Designing a minibinder against a Shewanella YqcC-like protein

The binder covers a largely hydrophobic surface on a YqcC-like domain-containing protein from Shewanella. Aromatic side chains line one side, an exposed loop crosses the middle, and a helix with acidic residues nearby forms the other side. Nothing here was measured: all structures and outcomes are computed predictions.

Target sequence: MLYRYTQTKLAQIASELKQTGLWSATAPSVEAMASTAPFACDLMPFEQWLQFIFIPRMQALIDAGQALPSQIAIAPMAEHLWSEQAALAPLISTLNELDILLNEPR

Starting binder, 67 residues: SSLKARLMKFLFAMESPNAIEEIMKIIREAVKEGTEESKKFAKMALKVLSKLEKGKAEELKKEIEKQ

Predicted starting complex, target first:
């Protein structure tokens, strides 16, 4: 059940990023994605981190049947960045629901 | 600027023994900068820490409030 609920939240995050214009059609450079880089992290907006780092890593864990993180806190960053933008409230809510889901005791 | 990037490394990689201490260091650096923007960032980063390690977050919050 956890994998199914997590997959649903990942799909909802992707959909909400698309609906609000935050989903990029163009991936970051292979260098930015592959580097050991504090530099790549310095240049990557939070929405691109969600799209290109977080969602793919979570999907890979699900696909491999591997343990999902049991301590996660991504919603505070979303609130910090986007709380003044009413159109982004659904995305913030979905991220908070995902934090709660993954942080439940197992 | 670099504080955001440093924090993002730890948002879901929680089993590192260094993650909690690095987040605390990030929070202290943000408080030291003292701008309204960095103080807002520090409040957010304290929420992150509290979801990851409540006891450490409470200790650090008290430390900051004494300043």
């Amino acid at each position: 059940m956890l994998y199914r609920y997590t997959q649903t939240k990942l799909a909802q995050i992707a959909s909400e990023l698309k609906q609000t214009g935050l989903w990029s059609a163009t991936a970051p450079s292979v260098e930015a994605m592959a580097s050991t880089a504090p530099f790549a992290c310095d240049l990557m907006p939070f929405e691109q981190w969600l799209q290109f780092i977080f969602i793919p890593r979570m999907q890979a864990l699900i696909d491999a049947g591997q343990a999902l993180p049991s301590q996660i806190a991504i919603a505070p960053m979303a609130e910090h960045l986007w709380s003044e933008q009413a159109a982004l409230a659904p995305l913030i809510s979905t991220l908070n629901e995902l934090d709660i889901l993954l942080n439940e005791p197992r | 600027s670099s504080l955001k990037a440093r924090l993002m490394k730890f948002l879901f990689a929680m089993e590192s023994p260094n993650a909690i201490e690095e987040i605390m260091k990030i929070i202290r650096e943000a408080v030291k900068e003292g701008t309204e923007e960095s103080k807002k960032f520090a409040k957010m980063a304290l929420k992150v820490l509290s979801k990851l390690e409540k006891g450490k977050a409470e200790e650090l919050k008290k430390e900051i409030e004494k300043q």

The binder's first helix and following loop lie against target F46, W49 and F54. Its third helix covers target P76, M77 and H80, and both parts meet the target loop spanning P69 to A73. Each variant is compared with the reference, the best design so far. Mutations always refer to the binder.

F12H gives a large predicted loss. Binder F12, just past the first helix, sits in a pocket formed by target W49, F54, R57, P69 and I72. Histidine leaves no reliable pose, perhaps because its polar ring is costly to bury there.

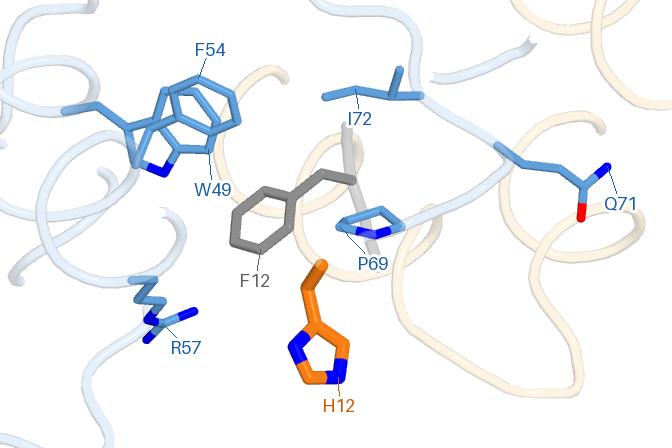
F12H overlaid on the reference pose near W49, F54 and P69, with the old side chain gray, the new one orange and target residues blue. The close-ups each come from a single predicted structure, whose polar contacts are dashed; the description keeps to bonds found in a majority of the models.

L11Y is predicted to be very harmful. Binder L11 ends the first helix, touching target W49 and I74 and making a backbone hydrogen bond with A73. The tyrosine variant cannot be placed confidently; its ring may be too bulky.

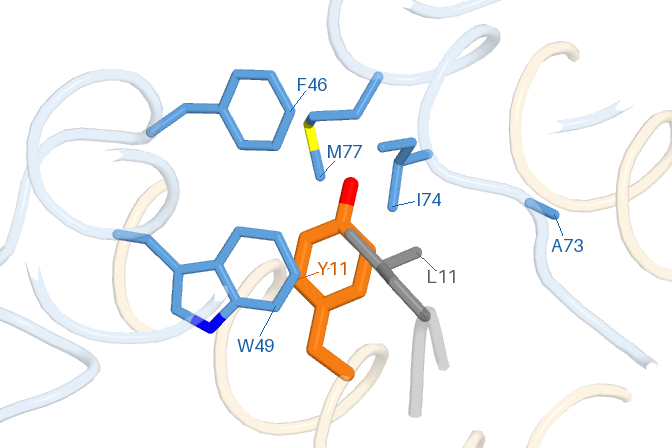
L11Y overlaid on the reference pose near target W49, A73 and I74.

Together, A5R and F12Y bring a large predicted loss, with no dependable pose. Arginine replaces a small first-helix residue against target C41 and D42, while tyrosine adds a hydroxyl at the hydrophobic pocket. Either could be responsible.

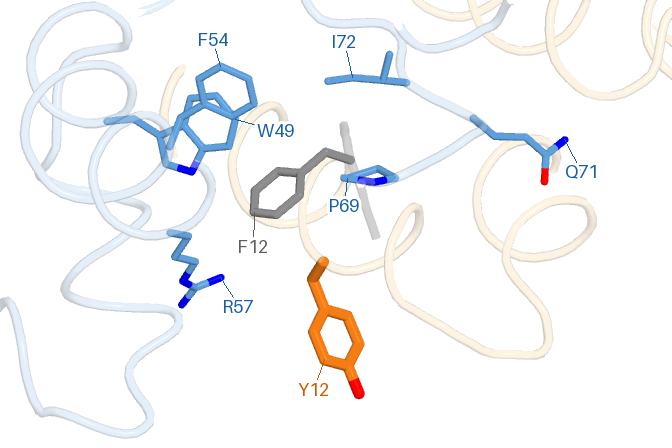
F12Y overlaid on the reference pose near target W49, F54 and R57.

L52Y is predicted to be harmless, but no real improvement, so the reference stays. Tyrosine keeps this third-helix position against target Q71, I72 and A73. The backbone hydrogen bond to Q71 disappears while binder L11 picks up A73, possibly an even trade.

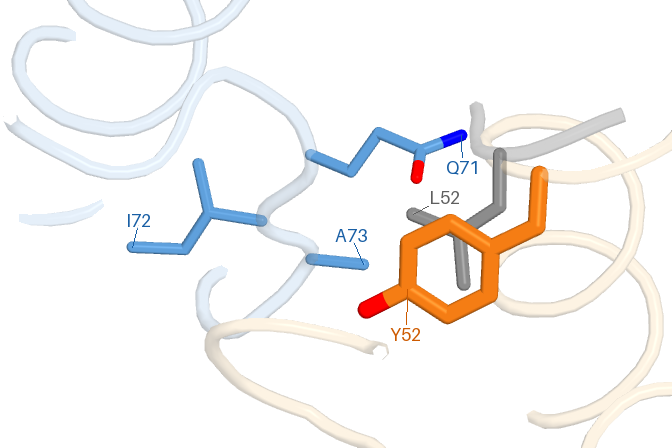
L52Y beside target Q71, I72 and A73.

Pairing M8L with L11E is predicted to do severe harm, and the pose becomes uncertain. Binder M8 normally rests on target F46 and W49. Leucine shortens its reach and glutamate brings charge to the neighbouring hydrophobic contact, but this variant cannot separate the effects.

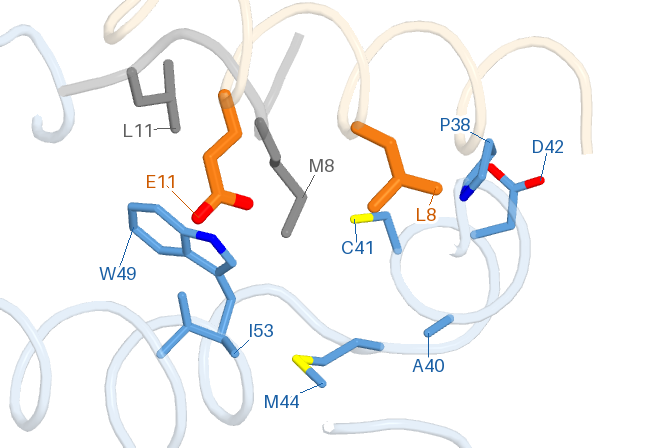
M8L and L11E overlaid on the reference pose near target C41, D42 and W49.

With F12M, the predicted loss is large and no convincing complex forms. Methionine is hydrophobic, so that property alone appears insufficient for the pocket at target W49 and F54. Shape or flexibility may also matter.

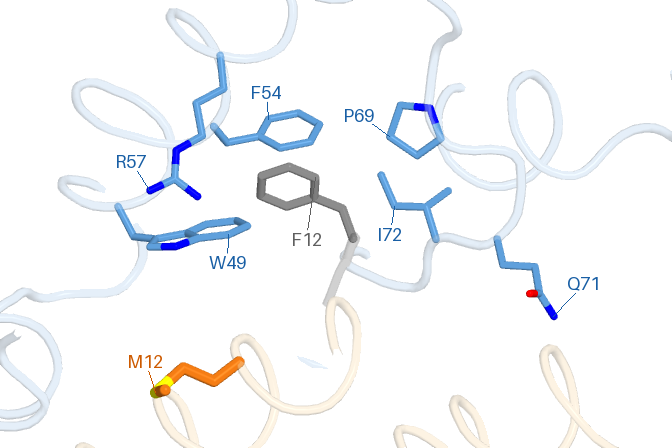
F12M overlaid on the reference pose near target W49, F54 and I72.

K40V is predicted to be strongly harmful, leaving the binder without a clear placement. Binder K40, in the third helix, only grazes target H80, so the contacts do not explain this. Valine's poor helix propensity might contribute.

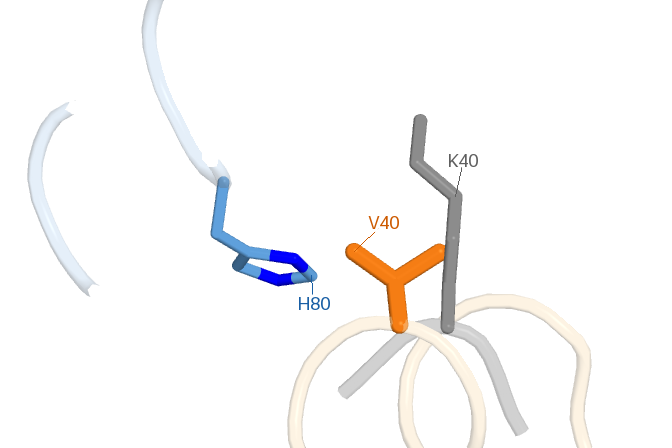
K40V overlaid on the reference pose beside target H80.

Combining K4L and K40Y also yields a large predicted loss and an unreliable pose. Binder K4 lies against target M77 from the first helix. Both mutations remove positive charge near an acidic target surface, a possible explanation that would also fit K40V.

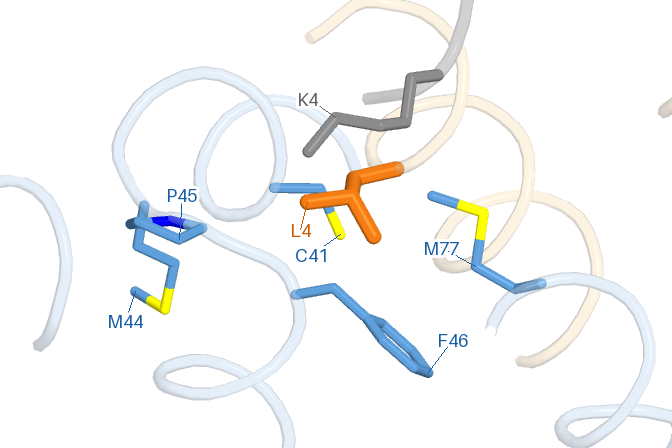
K4L near target C41, F46 and M77.

F12V with K51E is predicted to be very harmful, again without a trustworthy pose. Valine probably underfills the pocket. Binder K51, in the third helix, lies over target A73 and P76 and forms a salt bridge with D99, which glutamate should instead repel. The blame cannot be divided.

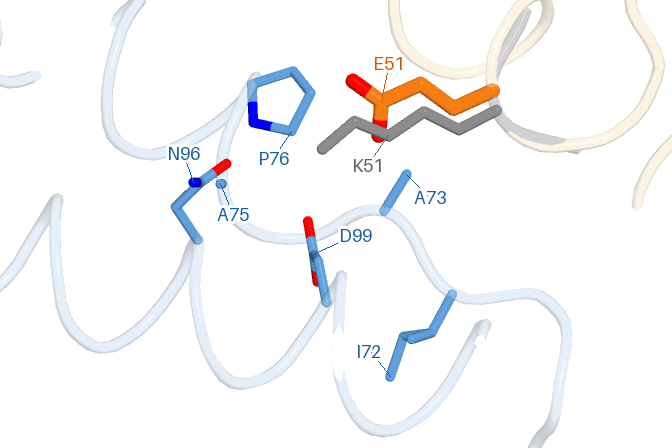
K51E near target A73, P76 and D99.

M44I produces a large predicted loss. Binder M44 reaches from the third helix across target P76, M77 and H80. Isoleucine gives no secure placement, suggesting that this patch suits methionine's long, unbranched chain.

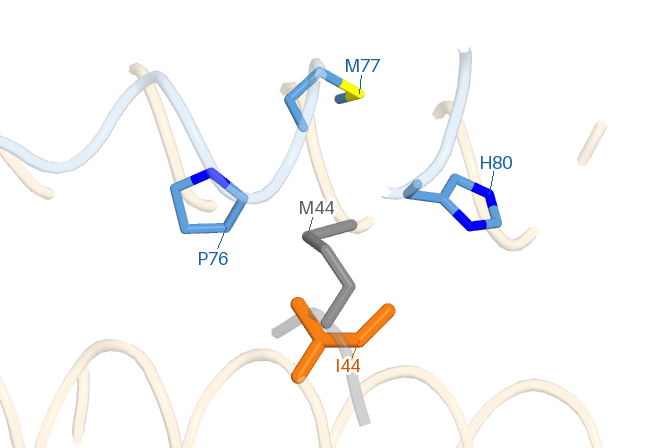
M44I beside target P76, M77 and H80.

A5I with M14D gives a clear predicted gain and becomes the reference. Binder I5 touches target C41 but loses D42. In the binder loop, M14 merely rested on target Q71 and I72, whereas D14 contacts P69, S70 and Q71, hydrogen bonding to the S70 side chain and the backbone of S70 and Q71. Binder A13 adds a backbone hydrogen bond with Q71, and binder E15 forms a salt bridge with target R57, which F12 no longer touches. This polar network plausibly explains the gain, though neither mutation is tested alone.

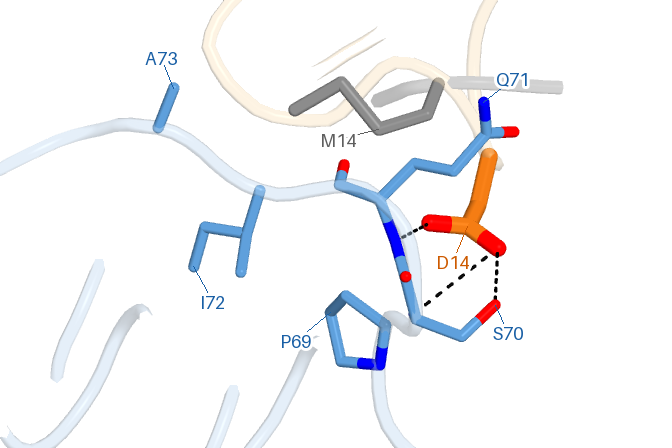
M14D beside target P69, S70 and Q71.

On this new reference, L11E alone is predicted to be very harmful, with no credible pose. The leucine here contacts target W49, A73 and I74, where a carboxylate would likely lose water without finding a partner. This may also account for the earlier result with M8L.

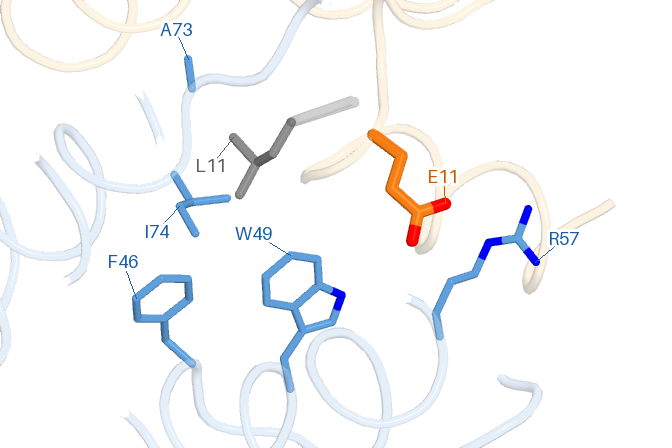
L11E overlaid on the reference pose near target W49, A73 and I74.

F12L is predicted to be plainly helpful and joins I5 and D14 in the reference. Leucine retains target W49, F54 and P69 and recovers I72, which phenylalanine no longer reached in the preceding reference. Its compact branched shape may fit better than methionine's, but methionine was tried before the neighbouring loop changed, so the comparison is imperfect.

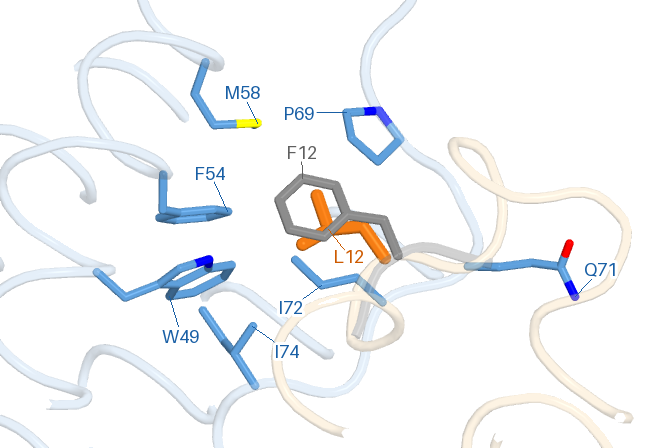
F12L among target W49, F54, P69 and I72.

D14L leads to a large predicted loss, and confidence in the pose vanishes. Leucine cannot make aspartate's side-chain hydrogen bonds to target S70 and Q71, which supports the inference that they anchor the binder loop.

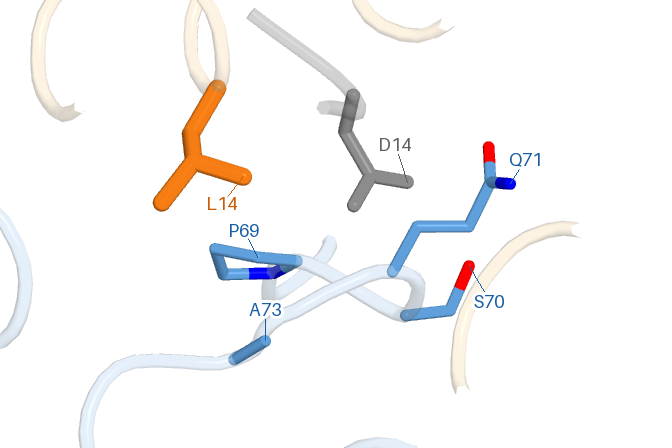
D14L overlaid on the reference pose near target P69, S70 and Q71.

L11I plus M44F is predicted to be strongly harmful. Binder I11 keeps the backbone bond with target A73 but trades I74 for W49, while F44 still covers P76, M77 and H80. Elsewhere, binder M8 gains target C41 and M77, but binder L7, K47 and V48 lose M77, P76 and A73, respectively. Both helices seem to sit differently, though neither mutation can be singled out.

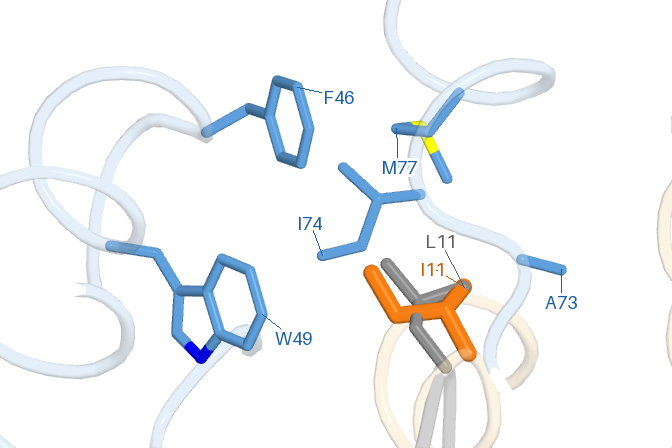
L11I near target W49, A73 and I74.

For I5Y with M44F, the result is a large predicted loss. Binder Y5 leaves target C41 and D42 for the target's own M44, and binder M8 and L11 gain target M77. Binder F44 keeps methionine's partners, yet binder K47 again loses target P76. That recurrence suggests the ring disturbs third-helix packing, although M44F is never tested alone.

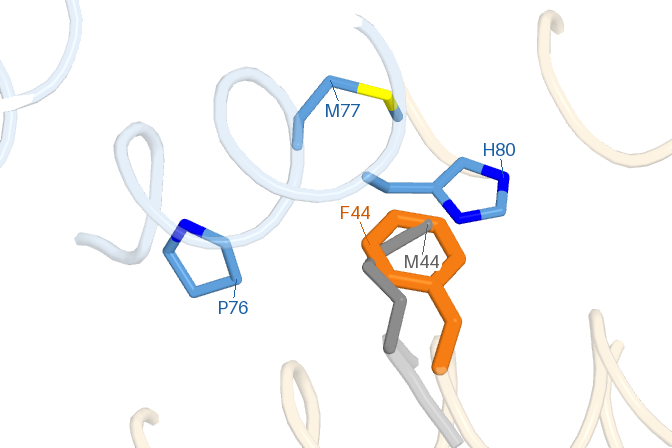
M44F beside target P76, M77 and H80.

The best design carries A5I, F12L and M14D. It has a confidently modelled interface and represents a large predicted gain over the start.

Final binder: SSLKIRLMKFLLADESPNAIEEIMKIIREAVKEGTEESKKFAKMALKVLSKLEKGKAEELKKEIEKQ

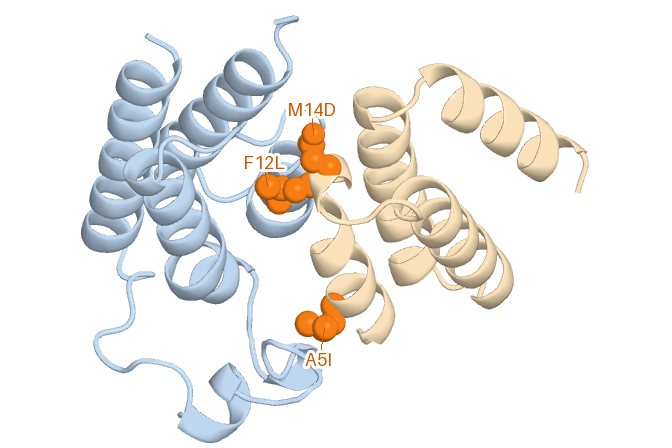
The final complex, with the target pale blue, the binder pale orange and side chains changed from the start as orange spheres.

The predictions favor a closely fitted hydrophobic centre with specific polar contacts beside it. Leucines suit binder positions 11 and 12, against target I74 and the W49 and F54 pocket, with M8 over target F46 and W49. Aspartate at 14 suits the exposed target loop at S70 and Q71, supported by the backbone of binder A13 and the salt bridge from binder E15 to target R57. Isoleucine is accommodated at 5, though its own contribution is unresolved.

On the third helix, they favor methionine at 44 across target P76, M77 and H80, and keeping lysine at 40. Binder K47 and K51 supply salt bridges to target E79 and D99, while position 52 accepts leucine or tyrosine. The changes to avoid are charge or extra bulk at 11, polar rings or methionine at 12, a hydrophobic replacement for D14, and isoleucine or probably phenylalanine at 44.